The target is a cupin from Nocardia.

Target sequence: MAKRVRPPDALGIDITGRIPGLGTTVVGPDEAEWRPAPGAPERSFEMAPLIGSYLRPEFYACYARWYPGWMSAPHTYEVDRFAVVSSGVWTVGAGAEIDLAQTIPMRAGEFSVRRAGTPHYDGALPEATEPAVFVLFGMGPAVPALADSSDSIYVRL

Starting binder: GRSREEEDEIEARVEEALIELKKIERDPKLGKDKAARELGDEILRKYSAYADAGDDDEDDEELLEALLEALERFPERIRELRRQ

All structures and binding outcomes described here were predicted by computer, not measured.

The first trial swapped E to Q at position 11, D to E at position 55 and D to K at position 60. Given these swaps, the model expected essentially unaltered binding. The binder's E11 had formed salt bridges with target R6 and R35 and a hydrogen bond to S53, whereas neutral Q11 rested against L55. Positions 55 and 60 both lost salt bridges to target R4, and the binder shifted. These charge pairs seemed dispensable, perhaps because water competes well for exposed charges. The starting design remained the template, meaning the best design so far, on which each trial was built.

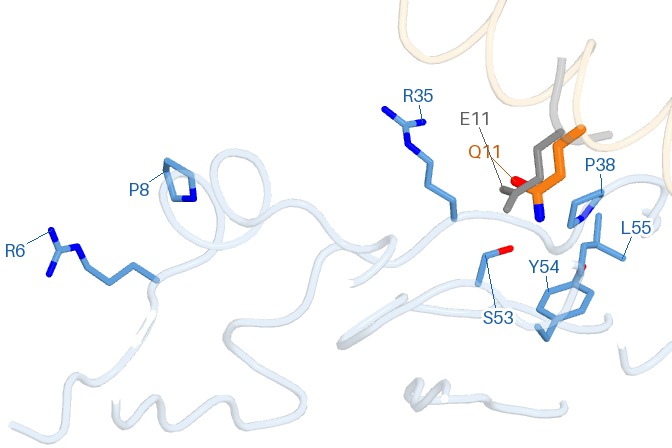
E to Q at position 11 near target R6, R35, S53 and L55, with the old side chain gray, the new one orange and target residues blue. Each close-up shows one of several predicted models, with close polar atoms joined by dashes; the description keeps to bonds found in a majority of the models.

In trial 2, L to A at position 18 and R to I at position 26 produced far looser predicted binding than the template. In the binder's first helix, L18 had lain against target V143, while R26 had hydrogen-bonded to T76 and touched A145. The variant could not be placed reliably. Alanine offers less nonpolar surface and isoleucine has no side-chain hydrogen bond donor, so either swap could have been responsible.

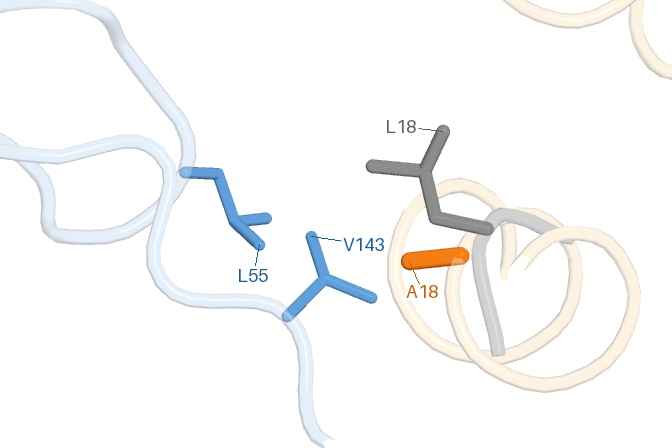
L to A at position 18 beside target L55 and V143, with the variant overlaid on the earlier pose.

Trial 3 made K to Y at position 23 and D to W at position 56, and predicted binding went down sharply. The binder's K23 had only grazed target S150 and D151, and its loop residue D56 had brushed M1. No dependable binding arrangement emerged, and such slight original contacts did not explain the loss.

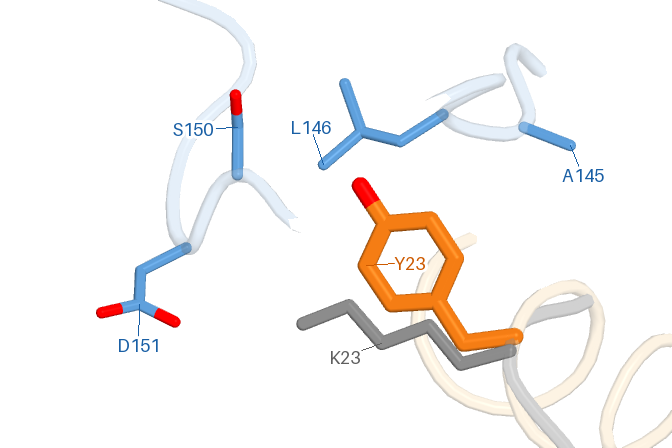
K to Y at position 23 near target L146, S150 and D151.

The form with I to N at position 19 and A to F at position 53, in trial 4, was predicted to grip the target far less tightly. The binder's I19 had packed against target P144, while A53 had skimmed K3 and R4. The model found no convincing placement. Polar asparagine may have been a poor partner for the proline ring, or phenylalanine may have been too bulky.

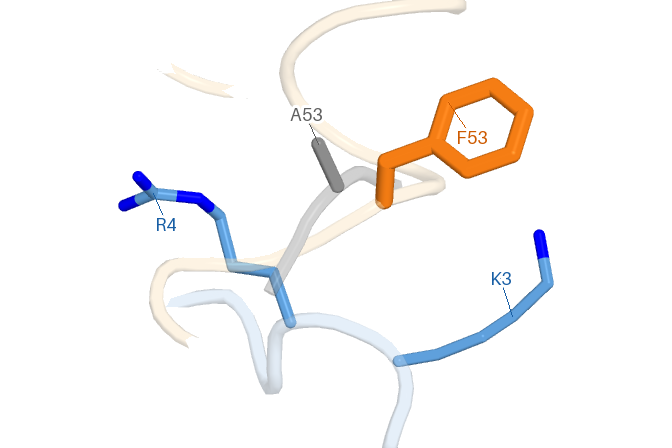
A to F at position 53 beside target K3 and R4, with the variant superimposed on the earlier pose.

Trial 5 considered A to M at position 51 alone. Relative to the template, predicted affinity was raised. Both residues, in the binder's second helix, lay against target R56. Long, flexible methionine probably covered more of the arginine's hydrocarbon stem. This variant became the template.

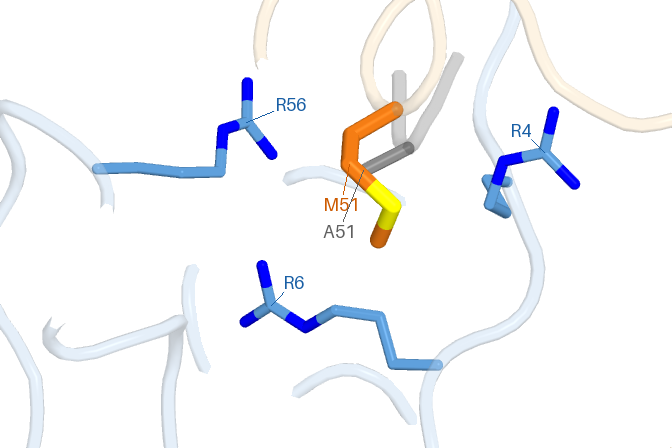
A to M at position 51 among target R4, R6 and R56.

Given E to L at position 15, I to A at position 19 and S to W at position 48, the model expected diminished binding in trial 6. The binder's L15 kept E15's contacts with target P38 and L55 but lost the packing and hydrogen bond to Y54. A19 no longer reached P144. Where S48 had made only glancing contact, W48 lay against target R56, P57 and P141 and hydrogen-bonded to the L55 backbone. The binder shifted, and the new contacts apparently failed to offset the losses. The template was kept.

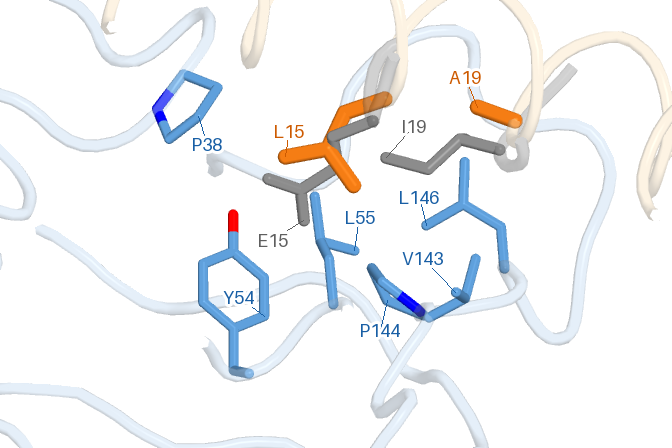
E to L at position 15 and I to A at position 19 near target P38, Y54, L55 and P144.

In trial 7, L to Y at position 44 produced far looser modelled binding. The second-helix L44 had rested on target P141, and with tyrosine the binder had no trustworthy position. As this was the only swap, it suggested that the site suited a compact aliphatic side chain better than a long ring with a polar tip.

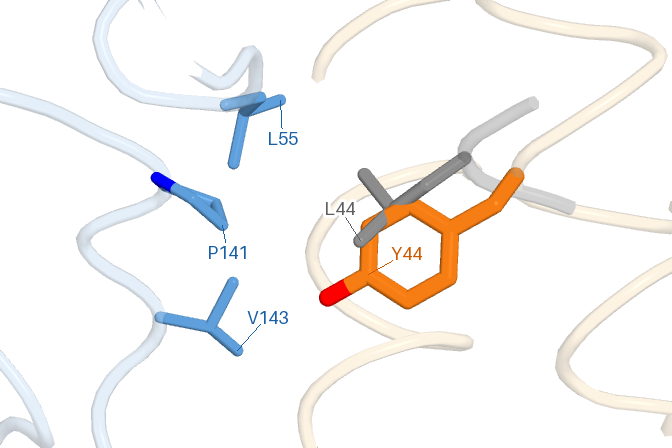
L to Y at position 44 near target L55, P141 and V143.

Trial 8 made E to Q at position 16 and S to Q at position 48, and predicted binding fell steeply. Neither residue at binder position 16 touched the target consistently. Q48 hydrogen-bonded to the backbone of target L55 and packed against R56 and P57, so the contacts did not account for the fall. Both enlargements of S48 had now appeared in poorer designs, though neither was tested alone.

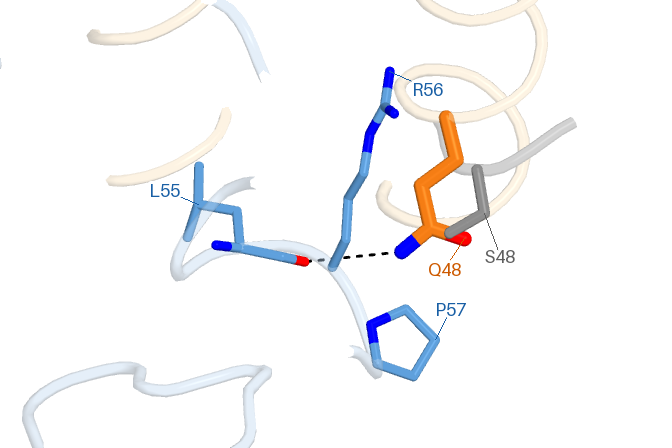
S to Q at position 48 beside target L55, R56 and P57.

The trial 9 form, with E to P at position 7 and K to L at position 22, was expected to hold the target much less tightly. The binder's E7 had paired with target R4, while K22 had paired with E78 and lain against A145. The resulting complex was too uncertain to interpret. Both salt bridges became impossible, and proline may also have distorted the first helix.

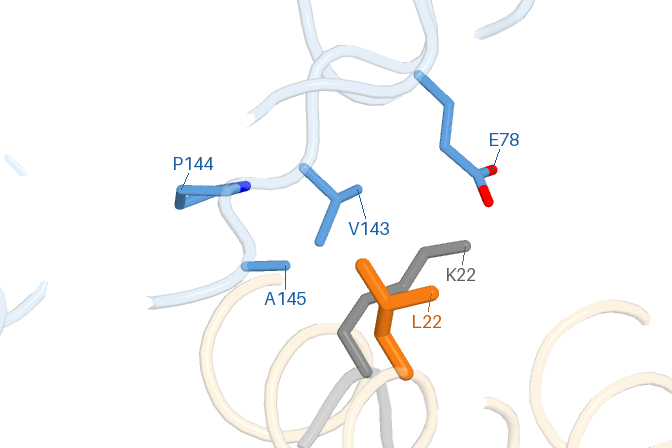
K to L at position 22 near target E78, V143 and A145.

Trial 10 considered K to I at position 23 with Y to H at position 50. Computed affinity was greatly lowered. In the template, K23 had packed on target L146 and hydrogen-bonded to the S150 backbone, while Y50 had both packed against and hydrogen-bonded to target R4. No reliable pose was found. Isoleucine lacks lysine's amino group and histidine offers arginine a smaller ring, so either could have mattered.

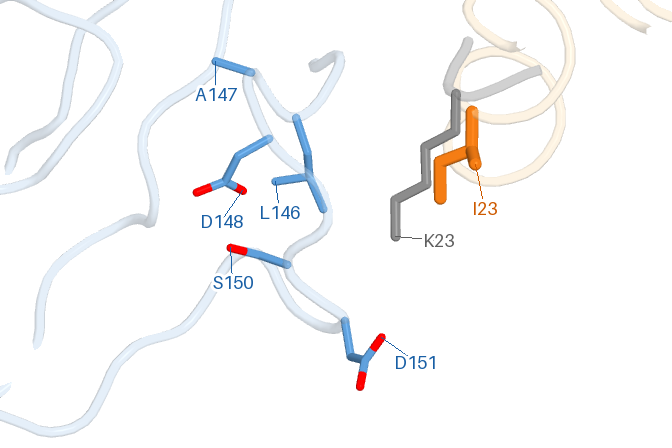
K to I at position 23 near target L146, S150 and D151.

Given R to K at position 4, D to Y at position 8 and E to L at position 16, the model expected improved binding in trial 11. The binder's K4 preserved the salt bridge to target E33. Y8 gave up aspartate's salt bridge to target R35 but still packed against it, reached P49 and hydrogen-bonded to E33. L16 met P38, where glutamate had made no lasting contact. The binder shifted, and added packing plausibly helped, although no single swap could be credited. All three entered the template.

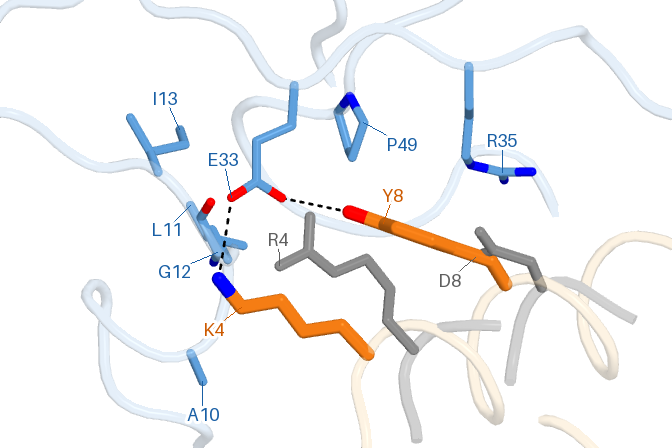
R to K at position 4 and D to Y at position 8 near target E33, R35 and P49.

In trial 12, A to W at position 12 produced much looser predicted binding. Both binder residues touched target P38, so the contacts alone gave no explanation. The large indole may have crowded a spot where alanine let the helix sit close.

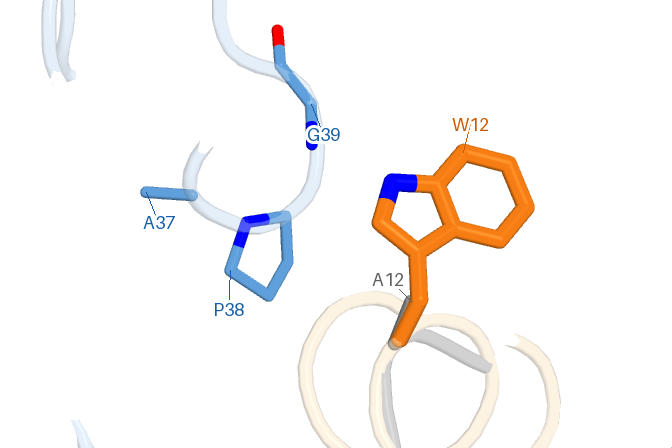
A to W at position 12 beside target A37, P38 and G39.

Trial 13 made E to F at position 15 and L to V at position 71, and predicted binding went up. The binder's F15 retained contact with target P38, Y54 and L55 and added P144. E15's hydrogen bond to Y54 disappeared, but binder E11 now supplied one. An aromatic ring suited this largely nonpolar patch and was the likelier cause, since neither residue at position 71, in the third helix, made steady target contact. Both swaps were carried into the template.

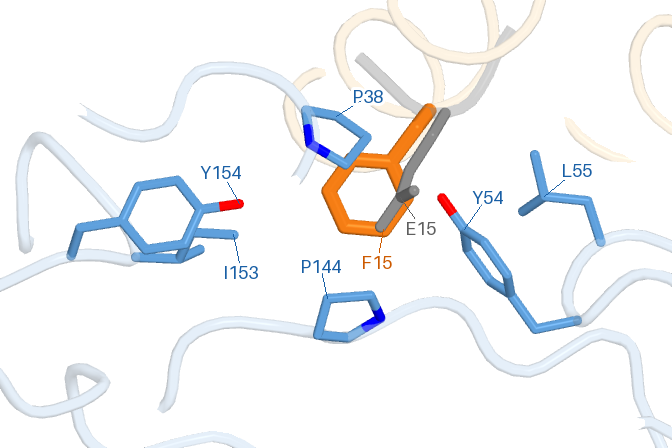
E to F at position 15 among target P38, Y54, L55 and P144.

The trial 14 form carried K to W at position 4, E to L at position 11 and E to Y at position 25, and its modelled grip was far weaker. The swaps removed the groups that had bonded binder K4 to target E33 and binder E11 to Y54. Any relief of the repulsion between binder E25 and target E78 apparently did not compensate, and the binder could not be docked convincingly.

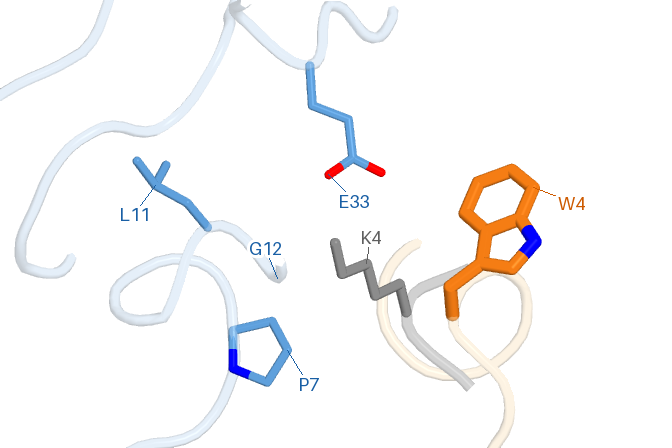
K to W at position 4 near target L11, G12 and E33, with the variant overlaid on the earlier pose.

Trial 15 considered Y to W at position 8, F to L at position 15 and R to Y at position 37. Predicted affinity was lowered. The binder's W8 kept target R35 but lost P49, L15 kept P38 and Y54 but lost L55 and P144, and Y37 gave up the salt bridge to E78. The binder also shifted, losing several contacts with target R6. As in trial 6, leucine seemed to cover the patch incompletely, though other swaps shared the blame. The template stood.

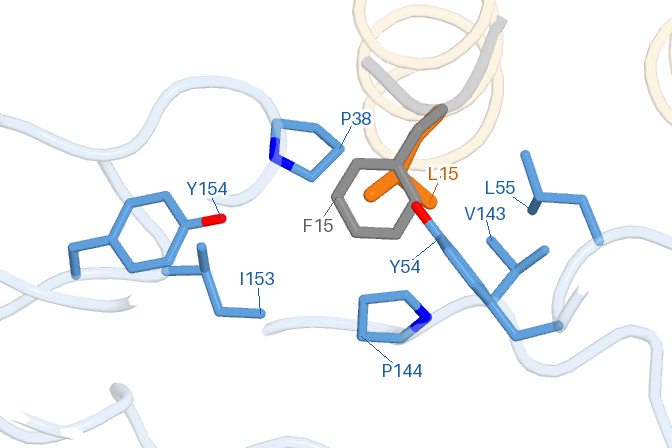
F to L at position 15 among target P38, Y54, L55 and P144.

Given L to Y at position 44 and D to A at position 52, the model expected greatly diminished binding in trial 16. The binder's Y44 lost leucine's contact with target P141, and A52 lost the salt bridge to R56. Because tyrosine had already been damaging alone, the cost of removing D52 remained uncertain.

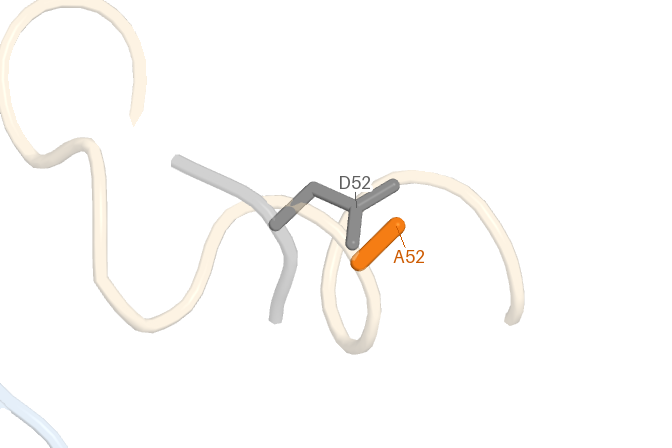
D to A at position 52, with the old binder overlaid on the new pose and no target residue close enough to draw.

The best design was the template from trial 13, predicted to bind far better than the start. It differed in having K4, Y8, F15, L16, M51 and V71.

Final binder: GRSKEEEYEIEARVFLALIELKKIERDPKLGKDKAARELGDEILRKYSAYMDAGDDDEDDEELLEALLEAVERFPERIRELRRQ

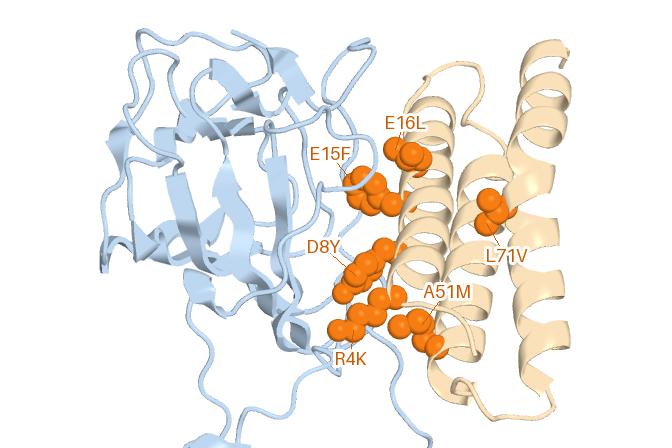
The whole final complex, with the target pale blue, the binder pale orange and side chains that differ from the start as orange spheres.

Overall, the predictions favored a first helix that laid nonpolar side chains along the target's proline-rich loops. Binder F15 spanned target P38, Y54, L55 and P144, with L16 on G39, L18 on V143, I19 on P144 and Y8 on R35 and P49. Single swaps gave the clearest guidance, favoring small alanine at position 12, leucine at 44 against target P141 and methionine at 51 against target R56.

Around this packing, the favored design matched the target's charges: binder K4 met E33, K22 and R37 met E78, D52 met R56, and E7 and D60 met R6. These pairs were never tested singly, and some salt bridges appeared expendable. The predictions argued most directly against tryptophan at position 12 and tyrosine at 44. More tentatively, they discouraged shrinking L18, making position 19 small or polar, enlarging S48, replacing K23 and placing proline in the first helix.